Redesigning a minibinder for an archaeal PIN domain nuclease, one swap at a time

The target, a PIN domain nuclease from a Thermoprotei archaeon: MVRKTKAVIVDTYAIMADLKGEAPSKAIKYLDMIRLGRIEGYLHYLIVYELVYHWRKGRLPFKDQRELREFVNTYFKLIDISLDVALEASQVKIIGDRLLQKARDLKLKKRKLSIADVMSITLALKYGVPVITGDIDLSYVAKNLGIEVLW

The starting binder, 69 residues long: MDEYEKIAAEILKIAYSGDLSKIDDYLAENPEISMIQAQIGMRKLLKKGGDVELNERILNVIRDYYARQ

In silico complex, binder last:
């Protein structure tokens, strides 16, 4: 059996939007494909950190930490940030921040990529996979680097 | 079987009886069940072998139920 899209990277923004019922239909389509096992959903560990942080702040509906662990482990493949990824990420940061500075949209011109956004982009480039996100900084830089954004 | 799988097993029994609309009744009778718990359970059982197309129909029923809450 051959799949067209094998895997996608999912970020904190997308997961939070989905859990709040605020994700758009295109994002829901791909998130449902993850739920059905038709494609793999990739998370890196900085996204896991952000999810736990938001949950501890009362922003996510998990009953307890066990349910959050089950959510992560049931739906996603956790991918490592290797030494090579970390080395490449610094260049992605420099390029991405420069792209934002040169954007025509004034809201983007004063923004910088977070480290989690940098890792999401770096891993998307490494694996050749799209990203599910509604984050405007991540989306703008990803598109400029040839990464498909599913939103 | 863990608590997520137990929830999903009951939902699948209802689906195999042929009337997916009865899933709403089960969820209404068990208000402590969250959408997340039901969804996790369905995925766990699907991983053990299951009908992807039936699972997709069930996921739509679950989502629609909780959207009305």
């Amino acid at each position: 059996m051959v799949r067209k899209t094998k895997a996608v990277i999912v970020d904190t923004y997308a997961i939070m939007a989905d859990l709040k019922g605020e994700a758009p239909s295109k994002a829901i389509k791909y998130l449902d494909m993850i739920r059905l096992g038709r494609i793999e959903g990739y998370l890196h560990y900085l996204i896991v950190y952000e999810l736990v942080y938001h949950w501890r702040k009362g922003r996510l509906p998990f009953k307890d930490q066990r349910e959050l662990r089950e959510f992560v482990n049931t739906y996603f493949k956790l991918i490592d940030i290797s030494l090579d990824v970390a080395l490449e990420a610094s260049q992605v940061k420099i390029i991405g921040d420069r792209l934002l500075q040169k954007a025509r949209d004034l809201k983007l011109k004063k923004r910088k990529l977070s480290i989690a956004d940098v890792m999401s982009i770096t891993l998307a480039l490494k694996y050749g996979v799209p990203v599910i996100t509604g984050d405007i900084d991540l989306s703008y830089v990803a598109k400029n680097l040839g990464i498909e954004v599913l939103w | 079987m863990d608590e997520y799988e137990k929830i999903a097993a009951e939902i699948l029994k209802i689906a195999y009886s042929g009337d997916l609309s009865k899933i709403d009744d089960y969820l209404a009778e068990n208000p402590e069940i969250s959408m997340i718990q039901a969804q996790i359970g369905m995925r766990k059982l699907l991983k053990k072998g299951g009908d992807v197309e039936l699972n997709e129909r069930i996921l739509n029923v679950i989502r629609d139920y909780y959207a009305r809450q």

The site on the target is mostly helical. It combines hydrophobic residues (L19, L36, P61, F62, F71, Y75) with acidic ones (D32, E67, E70) and basic ones (R35, R38, K63, R66). The binder meets it chiefly with helices 3 and 4.

Every structure and binding outcome here comes from a prediction model, and none is measured. Each step makes one swap in the incumbent, the best design so far, and compares the two.

1. Problem: Binder R63, in helix 4, forms a salt bridge with target D32 while sitting near the like-charged target R35. Should R63H go into the design? Solution: No; it is predicted to undermine binding badly. The model cannot place the variant with confidence. Histidine is shorter and mostly uncharged, so it probably gives up the bridge.

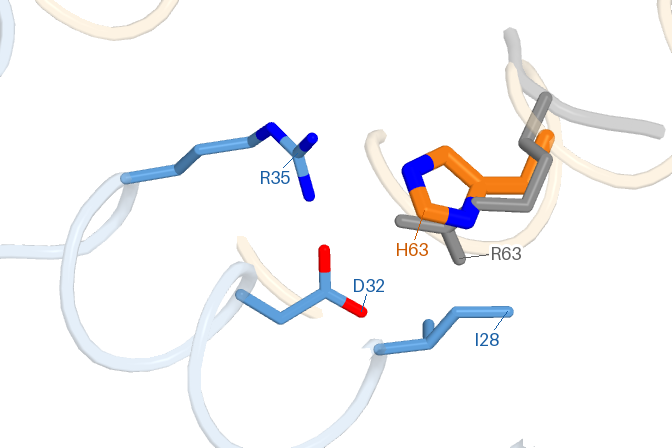
R63H beside target I28, D32 and R35, with the old side chain in gray, the new one in orange and target residues in blue. In every panel, a dashed line is a polar contact in that particular model; the text follows the consensus of the predictions, so the two can differ.

2. Problem: Binder K44, in helix 3, pairs with target E70. What's K44R likely to do to binding? Solution: Likely diminish it sharply, and no reliable pose emerges. The positive charge is preserved, so this is a surprise. Perhaps arginine's broad, flat tip fits less well than lysine's small amine.

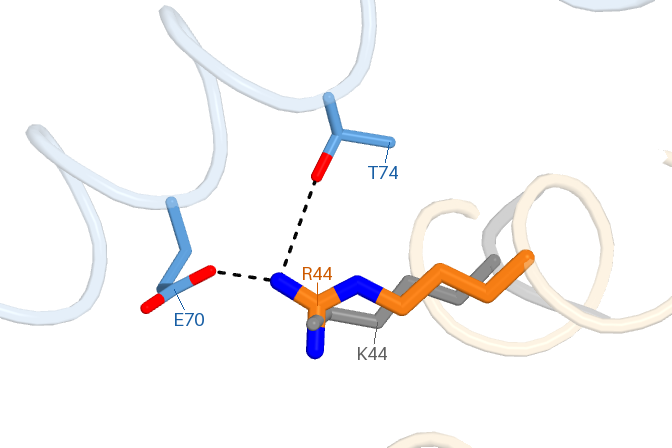
K44R with target E70 and T74.

3. Problem: Binder N55, in helix 4, only grazes target L36. If N55I were adopted, would it be worth keeping? Solution: No, predicted binding declines steeply, and the binder's placement becomes uncertain. Isoleucine looks like a natural partner for leucine, and the faint original contact does not explain the loss.

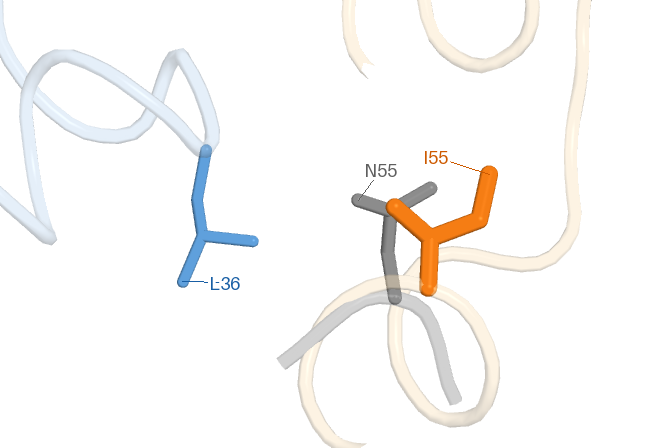
N55I next to target L36.

4. Problem: Binder V61, also in helix 4, has no lasting contact with the target. With V61I, would the binder hold on more firmly? Solution: No, about as firmly as before in the model, so the incumbent stays. Isoleucine does not engage the target either, which probably leaves its extra carbon with little to contribute.

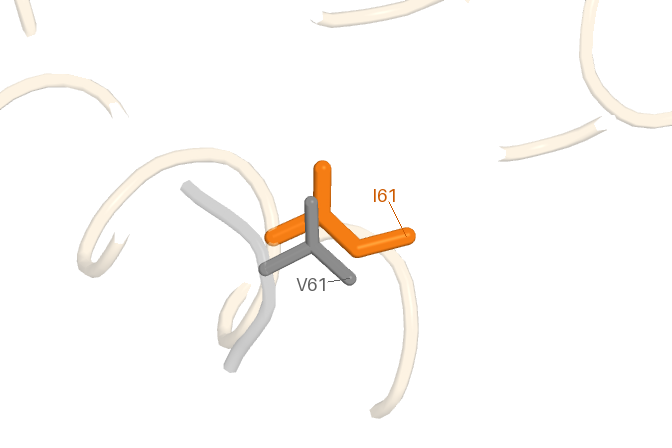
V61I, with no target residue near enough to draw.

5. Problem: Binder I36, in helix 3, nestles against target L19, P61, F62 and E67. Is I36Y enhancing, neutral or detrimental for affinity? Solution: Detrimental, by prediction, and the variant has no dependable pose. This largely hydrophobic patch seems to suit a compact aliphatic side chain better than a long ring ending in a hydroxyl.

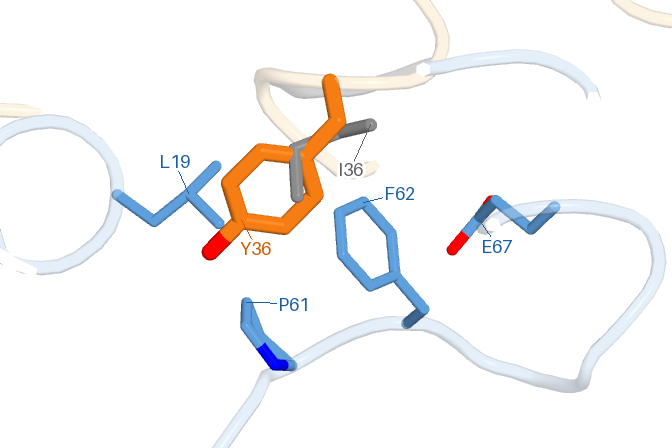
I36Y among target L19, P61, F62 and E67.

6. Problem: Binder E56, in helix 4, rests on target L36 and forms a salt bridge with target R38. Should E56W go in? Solution: No; it is expected to weaken binding greatly. The model finds no convincing arrangement. Tryptophan could in principle cover the leucine, but it has no charge to offer the arginine, a likely cause of the drop.

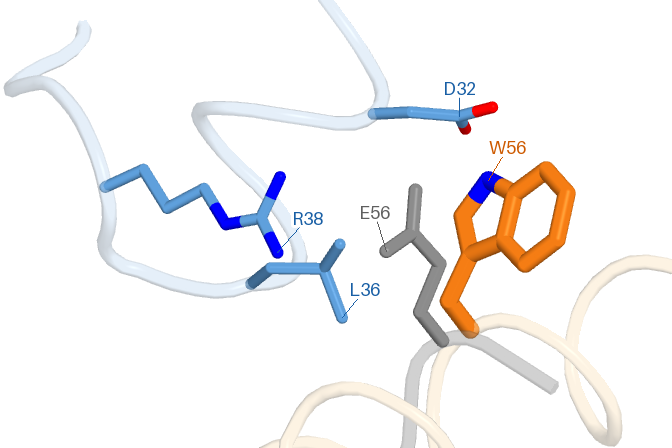
E56W with target D32, L36 and R38.

7. Problem: Binder R63 still holds its bridge to target D32. What's R63N likely to do to binding? Solution: Likely diminish it, though the predicted loss is milder than with histidine. The pose is again uncertain. Both replacements are shorter and lack a dependable positive charge, suggesting that reaching D32 matters more than relieving any repulsion from target R35.

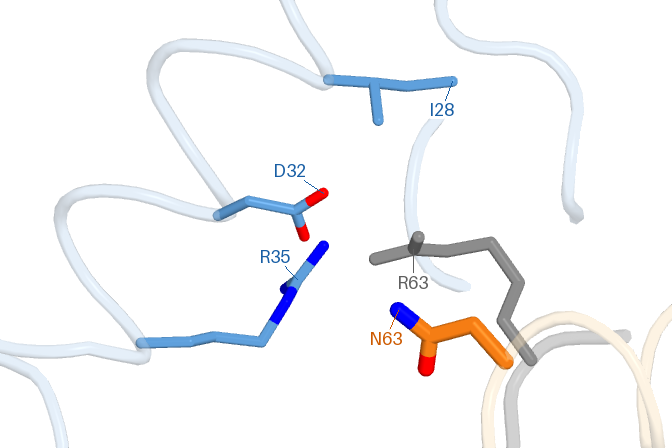
R63N with target I28, D32 and R35.

8. Problem: Binder K44 remains paired with target E70. Would K44D be worth keeping? Solution: No, computed binding falls a long way, with no trustworthy pose. Aspartate would put a negative charge opposite the glutamate. Since arginine also does poorly, the position appears to need lysine's shape as well as its charge.

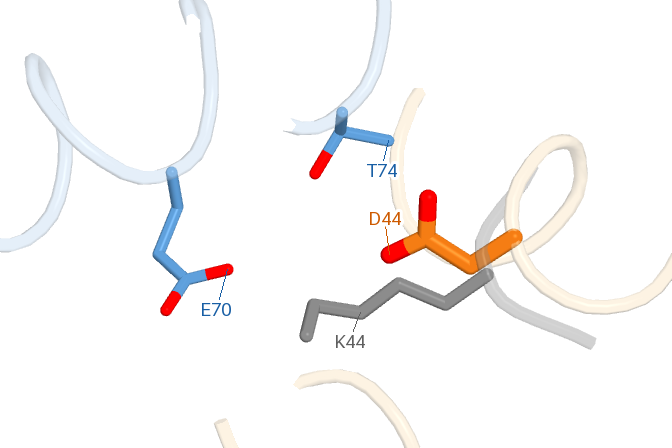
K44D, laid onto the earlier design's pose, with target E70 and T74.

9. Problem: Binder Q37, in helix 3, lightly brushes target K63 and E67. Would Q37S give a firmer hold? Solution: Yes, the predicted hold is firmer, and this design becomes the incumbent. Serine brushes the same residues, so the contacts do not explain the gain. A smaller side chain may simply let the helix settle more easily.

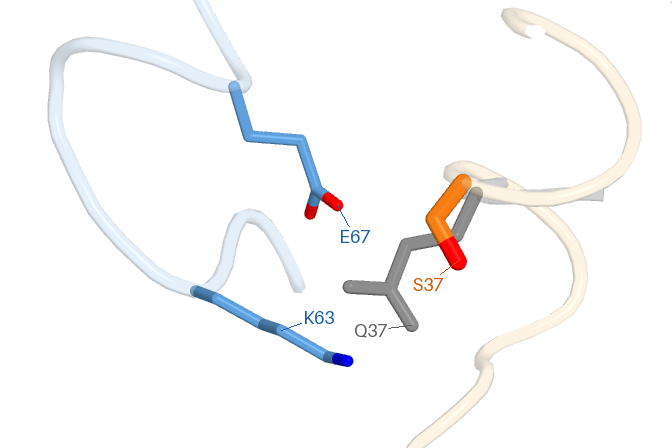
Q37S near target K63 and E67.

10. Problem: Binder Q39, in helix 3, makes a hydrogen bond involving the backbone with target Y75. How does Q39D classify: enhancing, neutral or detrimental? Solution: Strongly detrimental in the prediction. Yet aspartate keeps that bond, adds another to Y75 and forms a salt bridge with target R35, while binder I40 gains a backbone hydrogen bond to Y75. These contacts do not account for the result. One possibility is that stripping water from a short carboxylate costs more than the new bonds repay.

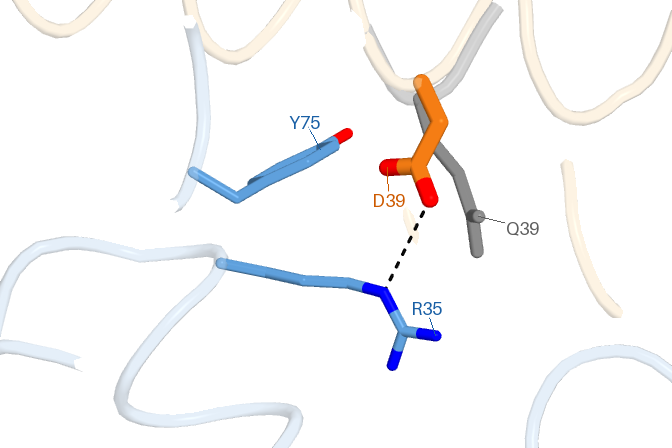
Q39D with target R35 and Y75.

11. Problem: Binder E32 lies in a loop and makes a backbone hydrogen bond to target K63. Should E32S go in? Solution: Optional; predicted binding seems unaffected, and the incumbent stands. The bond survives, as one would expect of a contact that relies on the main chain.

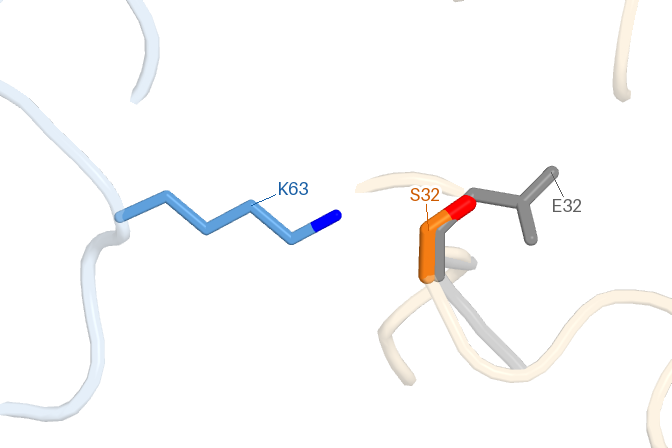
E32S beside target K63.

12. Problem: Binder Y4, in helix 1, lies against target E67 and E70. What's Y4K likely to do to binding? Solution: Likely nothing, and it is not carried forward. Lysine keeps the packing and forms salt bridges with both glutamates. However, it also sits near the positive target K63, and binder E3 loses its bridge to target R66. The gains and losses plausibly cancel.

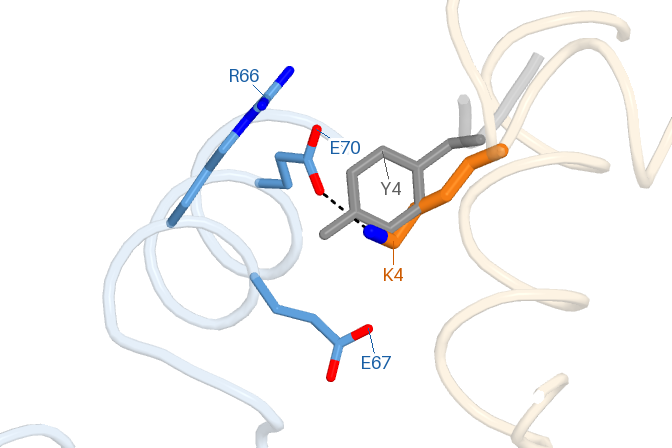
Y4K with target R66, E67 and E70.

13. Problem: Binder N60, in helix 4, makes no consistent contact with the target. Would N60H be worth keeping? Solution: Yes, modelled binding improves, and it joins Q37S in the incumbent. Histidine just reaches target D32. A weak polar interaction could help, though so light a touch is thin evidence for the cause.

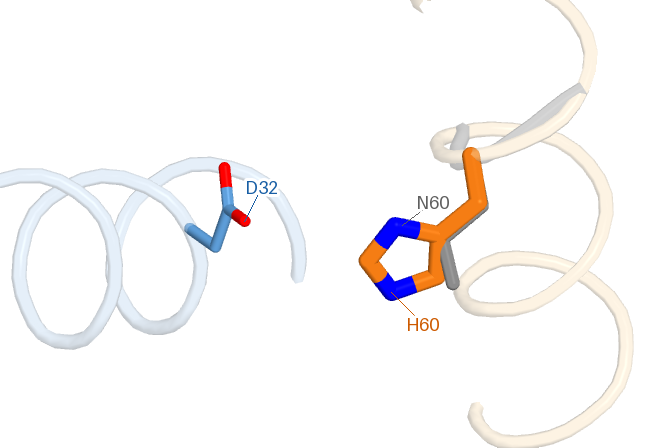
N60H near target D32.

14. Problem: Binder E32 still has its backbone bond to target K63. Would E32Y tighten the grip? Solution: No, the predicted grip is about the same, so glutamate stays. The bond persists with tyrosine as it does with serine, suggesting that the target pays little attention to this side chain.

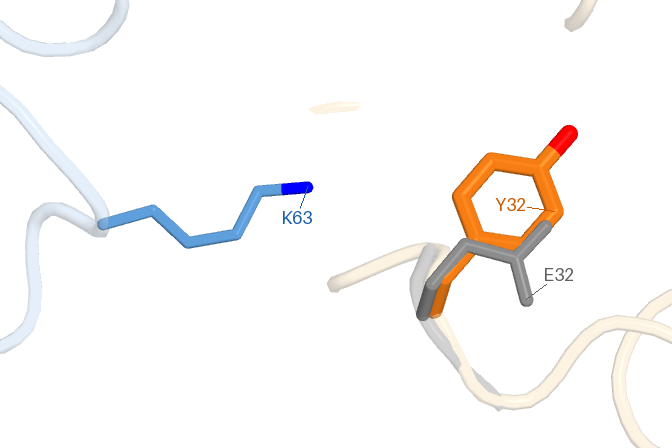
E32Y beside target K63.

15. Problem: Binder E56 both packs against target L36 and pairs with target R38. Is E56I enhancing, neutral or detrimental? Solution: Predicted to be severely detrimental, with no settled pose. Hydrophobic replacements of quite different sizes now fare similarly, which points to the lost negative charge more than to bulk.

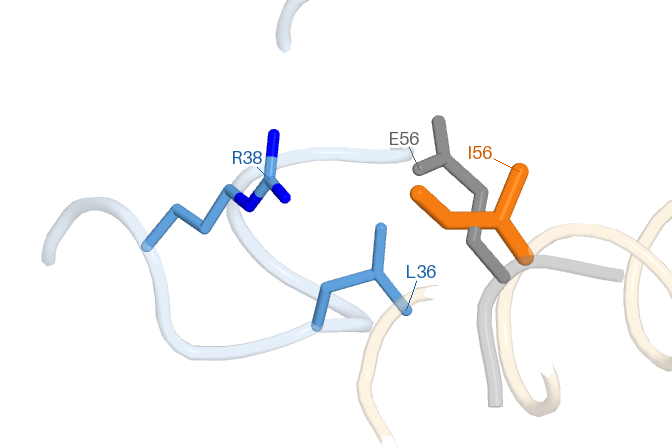
E56I with target L36 and R38.

16. Problem: Binder R43, in helix 3, packs against target R35, T74 and Y75. Should R43M go in? Solution: Yes; it is predicted to boost binding and enters the incumbent. Methionine keeps the same partners. Nearby, binder Q39 trades its backbone bond to Y75 for a side-chain one, binder V52 comes to rest on target L36, and binder L59 loses touch with target D32. Arginine probably serves here mainly as a flexible packing surface, which methionine supplies without placing a positive charge beside R35.

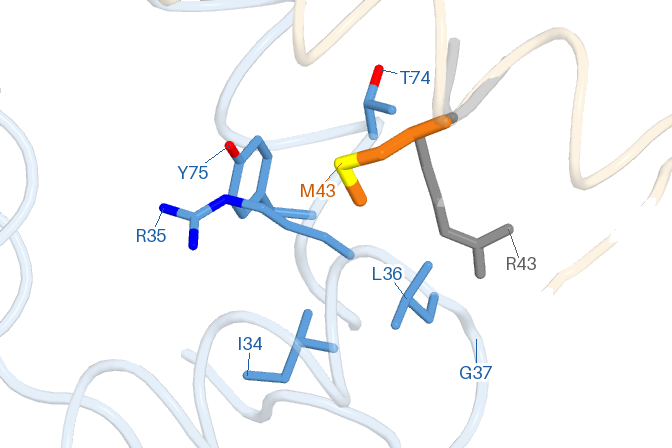
R43M with target I34, R35, L36, G37, T74 and Y75.

17. Problem: Binder M43 now sits against target R35, T74 and Y75. What's M43Y likely to do to binding? Solution: Likely diminish it, so methionine stays. Tyrosine touches the same residues, but its neighbors rearrange. Binder Q39 returns to a backbone bond with Y75, and binder I40 gains one too. Binder K47 loses its hydrogen bond to the backbone of T74, and binder V52 leaves target L36. Removing the charge is apparently not enough, as the rigid ring seems to fit less well than a pliable chain.

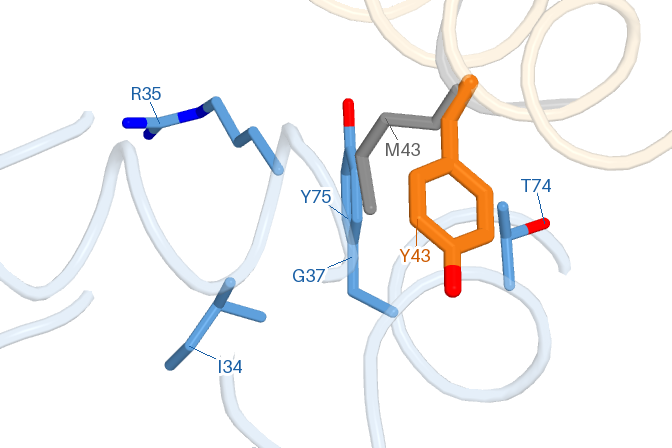
M43Y with target I34, R35, G37, T74 and Y75.

18. Problem: Binder S34, in a loop, hydrogen-bonds to target E67. Would S34G be worth keeping? Solution: Not especially; predicted binding barely changes, and serine is retained. Glycine makes no stable contact with the target, which suggests the serine's bond contributes little.

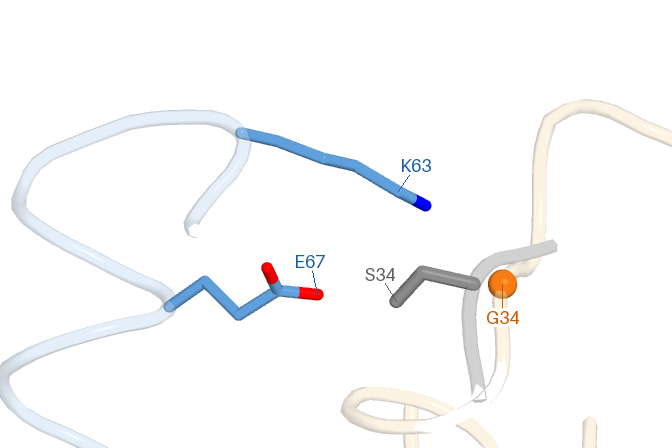
S34G near target K63 and E67.

The best design overall comes from step 16 and carries Q37S/R43M/N60H: MDEYEKIAAEILKIAYSGDLSKIDDYLAENPEISMISAQIGMMKLLKKGGDVELNERILHVIRDYYARQ

Its predicted binding is far better than that of the starting design, and its interface is modelled with confidence. In this final model, binder S37 hydrogen-bonds to target E67, while binder H60 is not among the steady contacts.

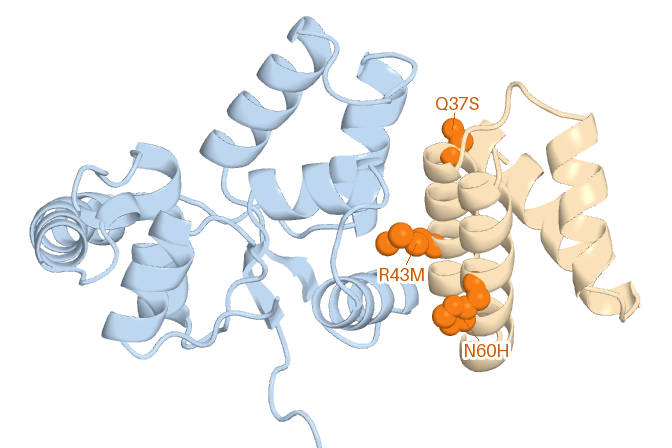
The final complex, with the target in pale blue, the binder in pale orange and the side chains that differ from the start as orange spheres.

What does this target want from a binder? The predictions favor a hydrophobic core on helix 3, with compact I36 against target L19, P61 and F62, and flexible, uncharged M43 against target R35, T74 and Y75. Binder I40 packs on target F71, and binder L46, V52 and L59 gather around target L36, though none of these is tested by a swap.

Around that core, the predictions favor specific charges: binder K44 for target E70, binder E56 for target R38 and binder R63 for target D32. They also prefer a small serine at binder position 37, neutral glutamine at 39 and histidine at 60. Binder positions 4, 32, 34 and 61 tolerate the swaps tried, with no predicted gain.

The changes to avoid, by these predictions, are tyrosine at binder position 36 or 43, aspartate at 39, isoleucine at 55, and replacing the salt-bridging residues at 44, 56 or 63, even when the swap is as mild as lysine to arginine.